Q: The target is a DUF1643 domain-containing protein from Flavobacteriaceae, possibly one domain of it. Its sequence is: MKSNRGIICLPKKDGEKRFVIGKPGKRNLLCVGINPNTADGQQLDPTSRNVEKIALNNGYDGWILVNLYPRRTKKVSFLEREPDKTLFGQNLNLIRSIVSKNQFGFDRVWLAWGNDIDSLNQPYLKESAYHLCTMLRELNLDFVSAGINISGHPTHPSPQAMAQKFGKKSQDIKLTSFDVKSYTVRIRKSINQRCTGHKLDESLRWPSYTSRNT
The binder is a 93-residue minibinder, and its starting sequence is: MRREEAEELFEGLLEILERKSRGEKSDLDFVKLEDILYVMIRGPDGDIVLFRVEGDKVEEMAELLEEIEEADGDNVEELREKAREVFARMLRS

Co-folded model of the target and the binder:
């Protein structure tokens, strides 16, 4: 047994990818970041520690963190230009599985991917956000953010982003309503504007759901 | 936990054991709280199913999951039999 820190992480031991990490409790908050850094089943990193602090300060005793893309990097700019389509689909399927049966009991989704979603070299990040927002808003969930950047994107919980947006009081941040319907329209328009010379990759859509016992 | 969900969890654990017997990779992780056990199973196709086990069955299930997680290919059949016994007891109560 790994130490009883209460961390759930999948894959459990993988230096290249992470689909989900969290410390679940009785009242859980779902947070959606951009991509994983170093946190794993043994140790949180500065971003996931901030996720935990903000969740606790907003009345949750547990949290689950997922991302737009599951490849671990220190910076978004280090991500591959062409997405790994298997990882992309697996990531979206995992998030759908977690929220569809809603065994964690989420009532709110905290959108938190920051400005790096605008990276021109990784256009699939904005496509991932579009797919996730479209799917998640069909569920009985409220959408919140820690803040809205000048870009219109939800503020990322990294120490640097929180300090830039709020100064030193990150644990006092209240999660407030985020207009996901209006946001989804804006990011779809932004994706379409980038399609000059590029096509939206339809193979990055949600793969067909296949039950073990269809 | 509902009966249908318990059966799905049981079949998922048998599938993990089958993959271990063939040397294939699978992902299982779980977190035990005092009276709740969360279980995540990831299959070879990347499908992930989450389960919540509550109440007096949490301790027995957590012990089974630790054994399954630590299993190698050599003791899979013994763990299949143990899983059947655990789930038989869970479904009877």
């Amino acid at each position: 047994m790994k130490s009883n820190r209460g961390i759930i992480c999948l894959p459990k031991k993988d230096g290249e990818k992470r689909f989900v990490i969290g410390k679940p409790g009785k009242r859980n908050l779902l947070c959606v970041g951009i991509n994983p850094n170093t946190a794993d089943g043994q140790q949180l990193d500065p971003t996931s520690r901030n996720v935990e602090k903000i969740a606790l300060n907003n009345g949750y005793d547990g949290w689950i963190l997922v991302n737009l893309y599951p490849r671990r990097t220190k910076k978004v700019s280090f991500l591959e230009r062409e997405p790994d389509k298997t990882l992309f689909g697996q990531n979206l399927n995992l998030i759908r599985s977690i929220v569809s049966k809603n065994q964690f009991g989420f009532d709110r989704v905290w959108l938190a991917w920051g400005n790096d979603i605008d990276s021109l070299n990784q256009p699939y990040l904005k496509e991932s956000a579009y797919h996730l927002c479209t799917m998640l808003r069909e569920l009985n969930l409220d959408f919140v953010s820690a803040g809205i950047n000048i870009s219109g994107h939800p503020t990322h919980p990294s120490p640097q982003a929180m300090a830039q947006k709020f100064g030193k009081k990150s644990q006092d941040i209240k999660l407030t309503s985020f207009d996901v319907k209006s946001y989804t329209v804006r990011i779809r328009k932004s994706i379409n504007q980038r399609c000059t010379g590029h096509k939206l990759d339809e193979s990055l859509r949600w793969p067909s759901y296949t039950s073990r016992n269809t | 936990m509902r009966r249908e969900e318990a059966e799905e969890l049981f079949e998922g654990l048998l599938e993990i054991l089958e993959r271990k017997s063939r040397g294939e990779k699978s992902d299982l992780d779980f977190v035990k709280l005092e009276d709740i056990l969360y279980v995540m199973i990831r299959g070879p196709d990347g499908d992930i199913v989450l389960f919540r086990v509550e109440g007096d069955k949490v301790e027995e299930m957590a012990e089974l999951l630790e054994e399954i997680e630590e299993a190698d290919g050599d003791n899979v059949e013994e763990l299949r039999e143990k899983a059947r016994e655990v789930f038989a007891r869970m479904l009877r109560s």
How does this starting design sit on the target?

A: In the model, three binder strands and two helices share the work. On strand 1, Asp29 forms a salt bridge with the target's Lys12 and packs on Ile8 and Leu10, while Val31 packs on Gly6, Ile7, Ile8 and Pro24. On strand 2, Tyr38 packs on the target's Pro24 and Phe104, and Met40 on Ile8, Leu10, Val20 and Phe104. On strand 3, Ile48 and Leu50 reach Leu94, Gln103 and Phe104. Glu8 on helix 1 and Glu69 on helix 2 form salt bridges with the target's Lys101 and Lys12. The site is therefore greasy in the middle, with lysines around it. Everything here, structures and outcomes alike, is computed, not measured, and whether any design really binds is unknown.

Q: Take this design as the reference. The first candidate has aspartate in place of Glu11 and lysine in place of Arg42. True or false: it is predicted to outperform the reference?

A: False; it is predicted to do far worse, so the reference stays. Glu11, on helix 1, has no steady contact with the target. Arg42, on strand 2, only grazes the target's Phe19 and Gln90. The model finds no trustworthy placement for the candidate, so there are no new contacts to compare, and the old ones don't explain so large a drop.

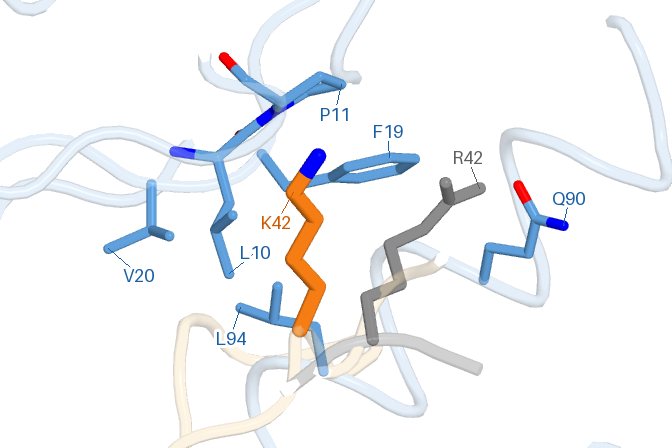
Lysine in place of Arg42, laid onto the earlier design's pose near the target's Phe19 and Gln90; the old side chain is gray, the new one orange and the target's residues blue. Only one of the repeated predictions is pictured each time, with dashes for its possible hydrogen bonds; a bond that most other predictions lack is treated as absent in the text.

Q: Next, arginine in place of Glu11 and asparagine in place of Asp45. Is binding predicted to be tighter or looser?

A: Tighter, by the prediction, and both substitutions carry forward into the new reference. Arg11 touches the target no more than Glu11 did. Asp45, in the loop between strands 2 and 3, merely brushes the target's Gln90, whereas Asn45 makes a hydrogen bond to it through its backbone. Since that bond doesn't use the new side chain, the contacts only hint at a reason, and the two substitutions aren't separated.

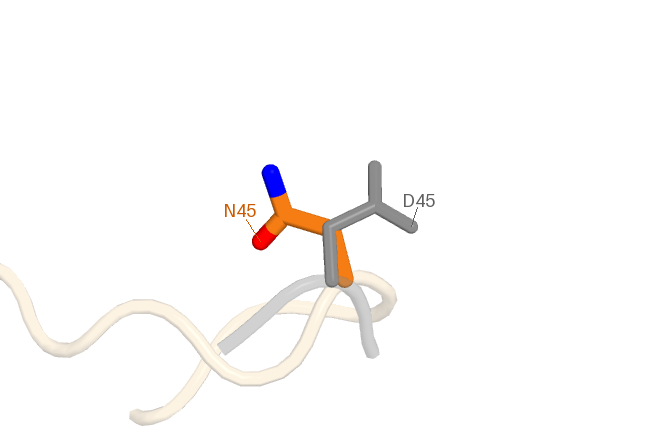
Asparagine in place of Asp45, with no target residue close enough to be drawn.

Q: Now phenylalanine in place of Arg2 and serine in place of Asp27. Would you expect this to destabilise the complex?

A: Yes, the complex is predicted to be strongly destabilised, and the reference is unchanged. Residue 2, in the loop at the start of the chain, has no steady contact in either version. Asp27, on strand 1, packs on the target's Leu10 and Pro11; Ser27 only skims them. Met40 also loses its packing on Phe104. A likely factor is that serine is smaller and uncharged, leaving less to hold this edge, though the pair was tried together.

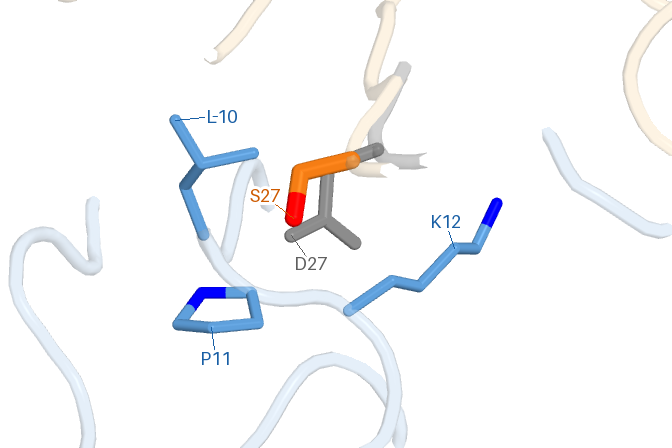
Serine in place of Asp27, near the target's Leu10, Pro11 and Lys12.

Q: The next candidate has glutamate in place of Asp27, lysine in place of Leu33 and methionine in place of Arg42. True or false: it is predicted to outperform the reference?

A: True; it is predicted to do better, and all three substitutions join the reference. Glu27 still packs on the target's Pro11, though no longer on Leu10. At the far end of strand 1, Leu33 packs on Gly25, while Lys33 lightly touches Pro24, Gly25 and Asp61. Arg42 lies close to the target's Lys17, and Met42 packs on Phe19 instead. Replacing a positive charge near a lysine with a greasy side chain plausibly helps, but the three share the credit. The gain comes despite Met40 losing Phe104 and Ile48 losing Phe19.

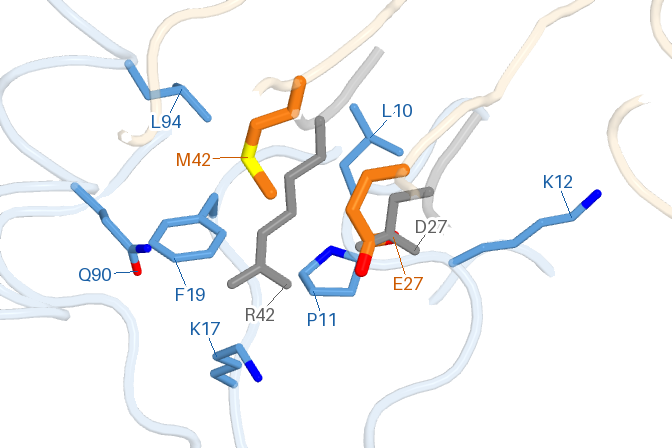
Methionine in place of Arg42 and glutamate in place of Asp27, with the target's Lys17, Phe19, Leu10 and Pro11 among the residues drawn.

Q: Try asparagine in place of Asp29, leucine in place of Met42 and histidine in place of Val49. Tighter or looser?

A: Neither, really: the prediction is a tie, and the reference stays. That is surprising, because Asp29 has salt bridges with the target's Lys2 and Lys12, a side-chain hydrogen bond to the backbone of Cys9, and packing on Ile8 and Leu10. Asn29 keeps only light touches. Leu42 also loses Phe19, and residue 49, on strand 3, touches nothing either way. In return, Glu27 gains packing on Leu10 and Lys12, and Leu28 gains a backbone hydrogen bond to Lys12. Those gains may offset the losses.

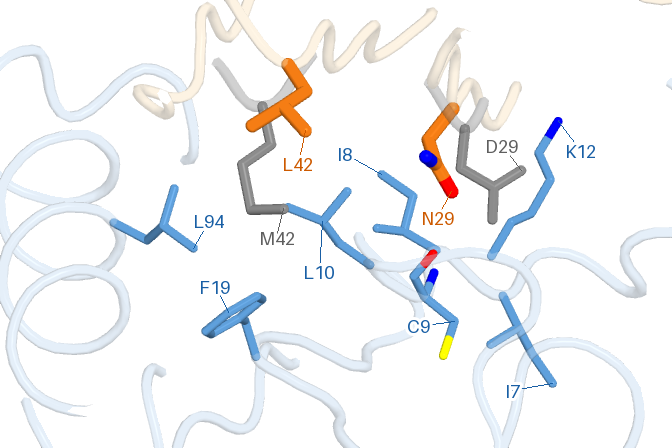
Asparagine in place of Asp29 and leucine in place of Met42, with the target's Cys9, Leu10, Lys12 and Phe19 among the residues drawn.

Q: Consider methionine in place of Phe30, glutamine in place of Pro44 and tryptophan in place of Val49. Would this destabilise the complex?

A: No, its predicted stability stays about the same, so nothing is carried forward. Phe30, on strand 1, packs on the target's Lys2, while Met30 just reaches Ile8. Pro44, in the loop, gives up a backbone hydrogen bond to Gln90, and Gln44 only touches that residue. Trp49, however, packs on Lys101, where valine had no contact. The large new side chain may make up for what the other two lose.

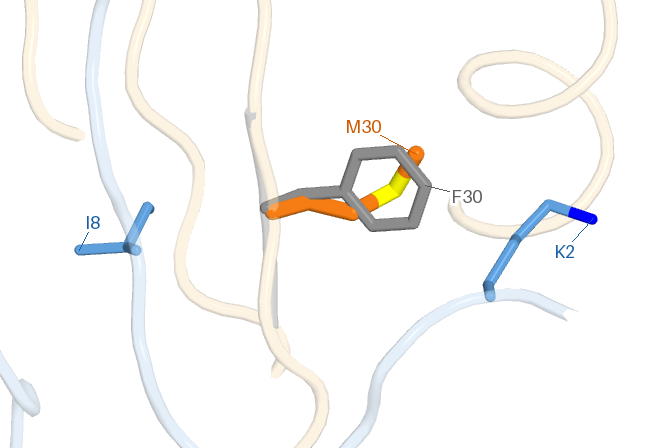
Methionine in place of Phe30, near the target's Lys2 and Ile8.

Q: Now arginine in place of Glu18 and phenylalanine in place of Tyr38. True or false: this candidate is predicted to outperform the reference?

A: False; the two are predicted to tie, and the reference stays. Residue 18, on helix 1, is clear of the target in both versions. Tyr38, on strand 2, packs on the target's Pro24 and Phe104, and its side chain hydrogen-bonds to the backbone of Gly25. Phe38 loses that bond but packs on all three residues. The aromatic ring probably matters more here than the hydroxyl.

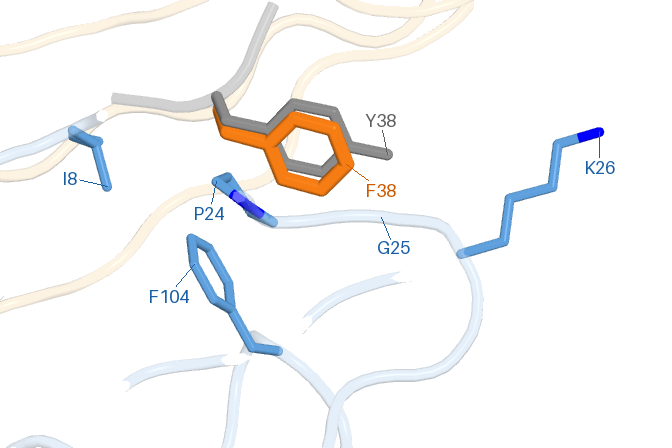
Phenylalanine in place of Tyr38, with the target's Pro24, Gly25 and Phe104 among the residues drawn.

Q: Arginine in place of Glu18 again, this time with alanine in place of Val76. Tighter or looser?

A: Neither, by the prediction, and the reference is kept. Neither position, 18 on helix 1 or 76 on helix 3, has a steady contact before or after. The one change noted is that the binder's Lys25 comes near the target's Lys17, a pairing of like charges. With both substitutions away from the interface, a tie is unsurprising.

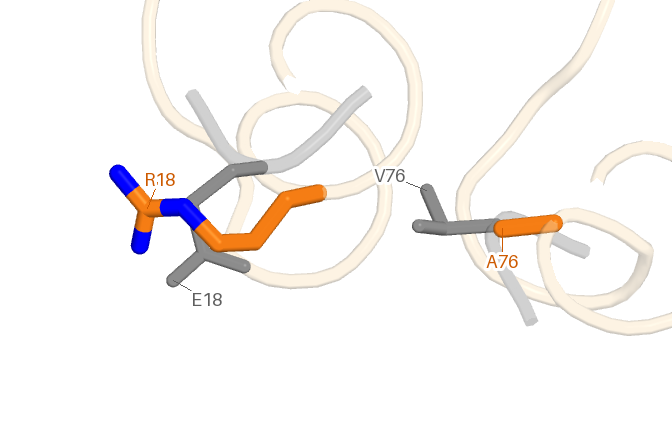
Arginine in place of Glu18 and alanine in place of Val76, with no target residue close enough to be drawn.

Q: What about alanine in place of Phe30 and leucine in place of Glu69? Would you expect the complex to be destabilised?

A: No, stability is predicted to hold steady, and the reference remains. Phe30 packs on the target's Lys2; Ala30 loses that but makes a backbone hydrogen bond to Asn4. Glu69, on helix 2, has a salt bridge with Lys12, while Leu69 only brushes Met1 and Lys12. Met40 regains Phe104, as Asp29 loses its packing on Leu10. The new contacts may balance the lost charge pairing.

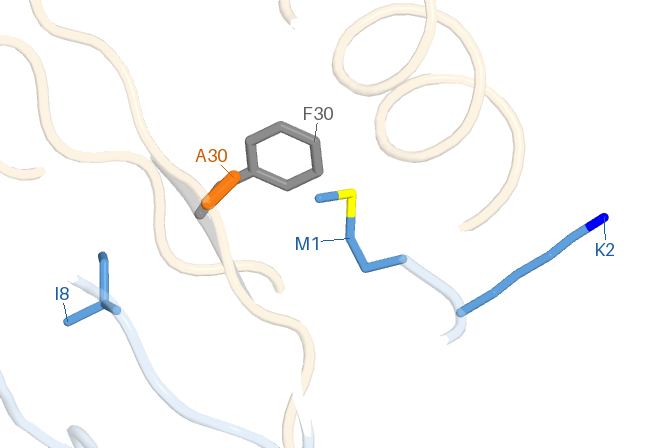
Alanine in place of Phe30, near the target's Met1, Lys2 and Ile8.

Q: The next candidate has tyrosine in place of Val31 and threonine in place of Asn45. True or false: it is predicted to outperform the reference?

A: False; it is predicted to fall far behind, and the reference stands. Val31, mid-strand 1, packs on the target's Gly6, Ile8 and Pro24. Tyr31 touches these plus Ile7 and Lys23, and Thr45 makes a backbone hydrogen bond to Gln90. Helix 2 even gains contacts with Lys2. The contact list therefore doesn't explain the drop. Tyrosine's bulk in a spot that valine fills is a possible cause, not an isolated one.

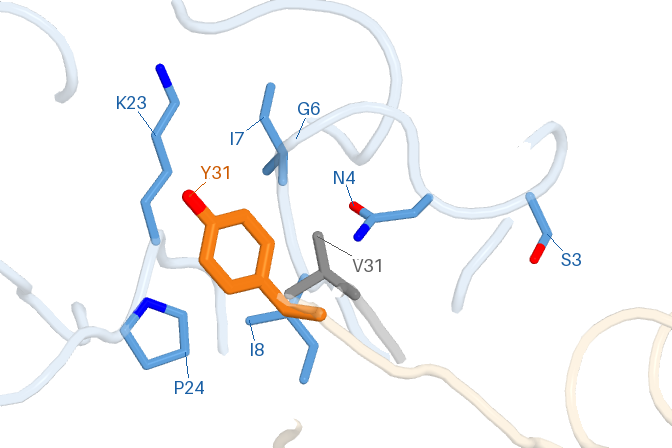
Tyrosine in place of Val31, with the target's Gly6, Ile8, Lys23 and Pro24 among the residues drawn.

Q: Now tyrosine in place of Asp29, aspartate in place of Val49 and threonine in place of Arg52. Tighter or looser?

A: Far looser, by the prediction, so the reference is unchanged. The model can't place this candidate reliably, which leaves only the old contacts to judge by. Asp29 holds the target's Lys2, Lys12 and Cys9, Arg52 on strand 3 grazes Gln103 and Phe104, and Val49 touches nothing. Asparagine at 29 also lacks the charge, yet its candidate tied, so tyrosine's size is a likelier problem than the missing charge alone.

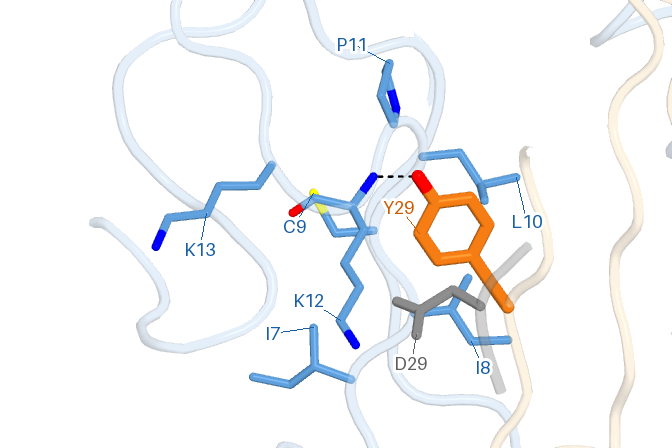
Tyrosine in place of Asp29, with the target's Ile8, Cys9, Leu10 and Lys12 among the residues drawn.

Q: Take isoleucine in place of Glu27, methionine in place of Phe30 and isoleucine in place of Val31, all on strand 1. Would this destabilise the complex?

A: Yes, strongly, according to the prediction, and the reference stays. Yet the new side chains do make contact. Ile27 packs on the target's Leu10 and Pro11, Met30 on Met1, and Ile31 on Gly6, Ile7, Ile8 and Pro24. Glu69, though, loses its salt bridge with Lys12. Giving up the negative charge at 27, near the target's lysines, may contribute, but the contacts don't single out a culprit.

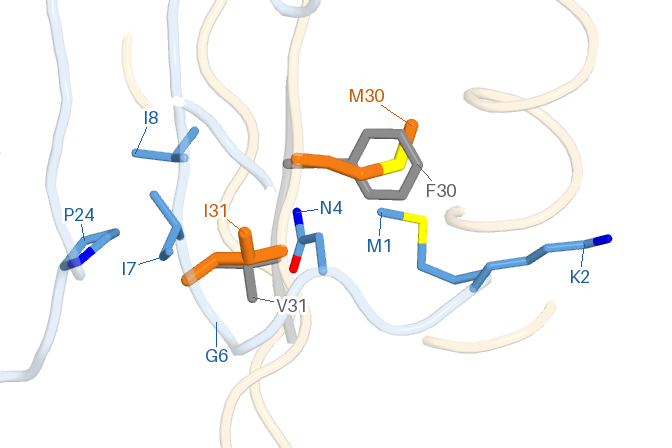
Isoleucine in place of Val31 and methionine in place of Phe30, with the target's Met1, Lys2, Ile7 and Ile8 among the residues drawn.

Q: Phenylalanine in place of Tyr38 returns, now with alanine in place of Leu50. True or false: this candidate is predicted to outperform the reference?

A: True; it is predicted to do better, and both substitutions carry forward. Phe38 again trades the hydrogen bond to Gly25 for packing on the target's Pro24, Gly25 and Phe104. Leu50, on strand 3, packs on Gln103 and Phe104, and Ala50 keeps only Phe104. Met40 now packs on Ile98 and Phe104, though it gives up Leu10. The smaller alanine may leave Met40 more room. Phe38 only tied when paired with Arg18, which points towards Ala50 without proving it.

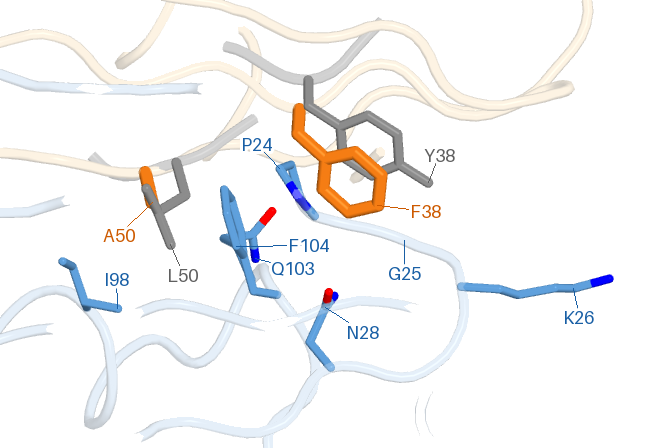
Phenylalanine in place of Tyr38 and alanine in place of Leu50, with the target's Pro24, Gly25, Ile98 and Phe104 among the residues drawn.

Q: Next, tryptophan in place of Val31 and leucine in place of Arg52. Tighter or looser?

A: Much looser, by the prediction, and the reference holds. Trp31 keeps the target's Gly6, Ile8 and Pro24 and adds Lys23, but loses Ile7. Arg52 packs on Gln103 and makes a backbone hydrogen bond to it; Leu52 has no steady contact. Asp29 and Phe30 also let go of Lys2. Tryptophan is probably too large for this spot, though the loss at 52 may matter as well.

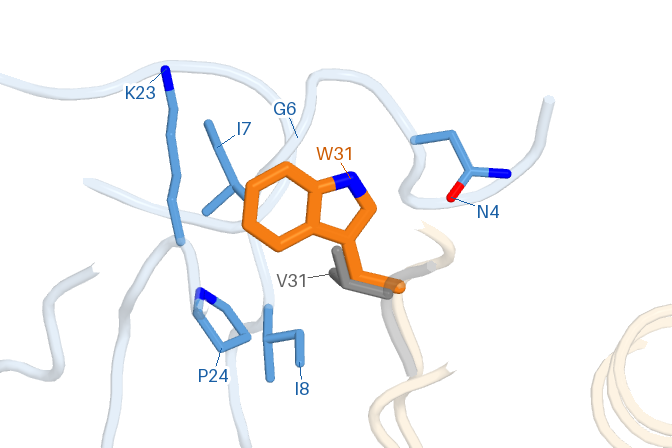
Tryptophan in place of Val31, with the target's Gly6, Ile7, Lys23 and Pro24 among the residues drawn.

Q: Try leucine in place of Met40 and glutamate in place of Pro44. Would you expect the complex to be destabilised?

A: No, predicted stability is about the same, and neither substitution is adopted. Met40, central on strand 2, packs on the target's Ile8, Val20, Ile98 and Phe104. Leu40 swaps Ile98 for Leu10 and keeps the rest. Residue 44 has no steady contact either way. Asp29 loses its salt bridge with Lys2, while Arg52 gains a side-chain hydrogen bond to the backbone of Gln103. Two greasy side chains of similar size plausibly serve equally well at 40.

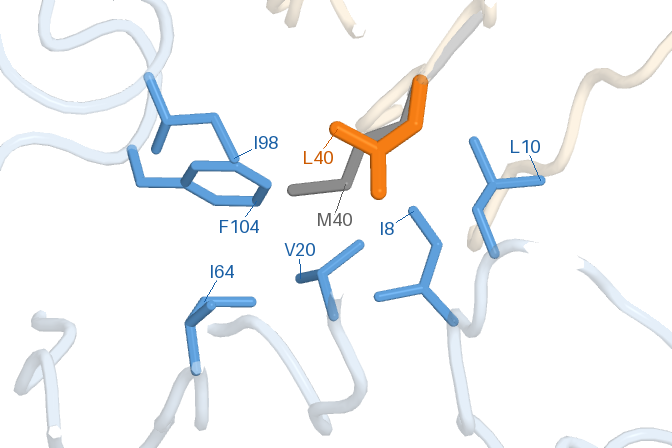
Leucine in place of Met40, with the target's Ile8, Leu10, Ile98 and Phe104 among the residues drawn.

Q: Now aspartate in place of Glu5 and alanine in place of Asp47. True or false: this candidate is predicted to outperform the reference?

A: False; a tie is predicted, and the reference stays. Glu5, on helix 1, hydrogen-bonds to the target's Gln103 and packs on it. Asp5 keeps the bond, loses the packing and adds a salt bridge with Lys101. Residue 47, on strand 3, shifts from a faint touch on Tyr209 to one on Leu94. Either acid seems able to serve at position 5, since both carry the same charge.

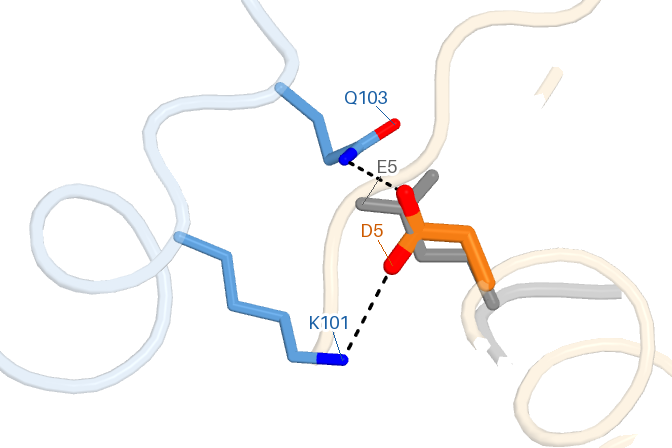
Aspartate in place of Glu5, near the target's Lys101 and Gln103.

Q: And phenylalanine in place of Leu28, together with leucine in place of Met40?

A: Neither tighter nor looser, by the prediction, so the reference is kept. Residue 28, on strand 1, lightly touches the target's Leu10 and Lys12 whether it is leucine or phenylalanine. Leu40 again exchanges Ile98 for Leu10, and Met42 loses Pro11. The larger ring at 28 finds nothing new to hold, which fits a tie.

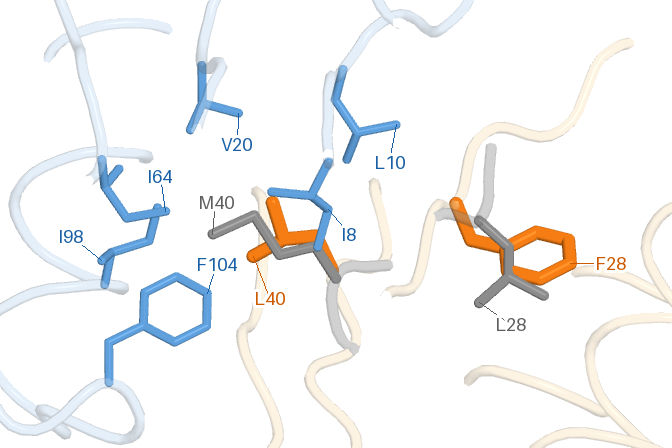
Leucine in place of Met40 and phenylalanine in place of Leu28, with the target's Ile8, Leu10, Ile98 and Phe104 among the residues drawn.

Q: Which design is the overall best, then?

A: It is the reference carrying Arg11, Glu27, Lys33, Phe38, Met42, Asn45 and Ala50, predicted to be far better than the starting design. Its sequence is: MRREEAEELFRGLLEILERKSRGEKSELDFVKKEDILFVMIMGPNGDIVAFRVEGDKVEEMAELLEEIEEADGDNVEELREKAREVFARMLRS

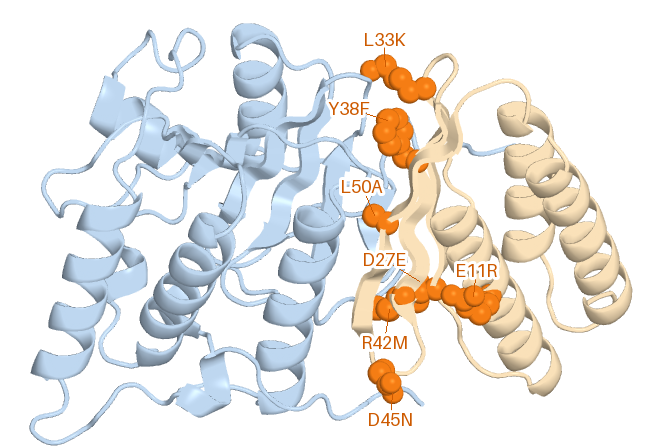
The whole final complex, with the target pale blue, the binder pale orange and the side chains that differ from the start shown as orange spheres.

Q: What does this target want from a binder?

A: The predictions favor a greasy centre with acids around it. At the centre, position 31 favors valine: tyrosine, isoleucine and tryptophan all appear in candidates that fall far behind, though never alone. Position 38 wants an aromatic ring against Pro24 and Phe104, with or without the hydroxyl. Position 40 accepts methionine or leucine. Position 42 favors methionine on Phe19 over a positive charge near Lys17, and alanine suits position 50, though both gains came in combination.

Around the centre, the target's lysines favor acids. Glu5 or Asp5 can serve near Gln103 and Lys101, and Glu8 pairs with Lys101. Glutamate looks best at 27, where serine and isoleucine both accompany large drops. Aspartate at 29 makes the richest contacts; asparagine is tolerated in one combination, but a bulky tyrosine is best avoided. Glu69 pairs with Lys2 and Lys12, though leucine there ties. Arg52 is worth keeping beside Gln103, since both candidates without it fare badly, again alongside other substitutions.

Position 30 looks more forgiving, and changes at 18 and 76, away from the target, appear to matter little. One caution runs through it all: more contacts don't guarantee a better prediction, as tyrosine at 31 shows.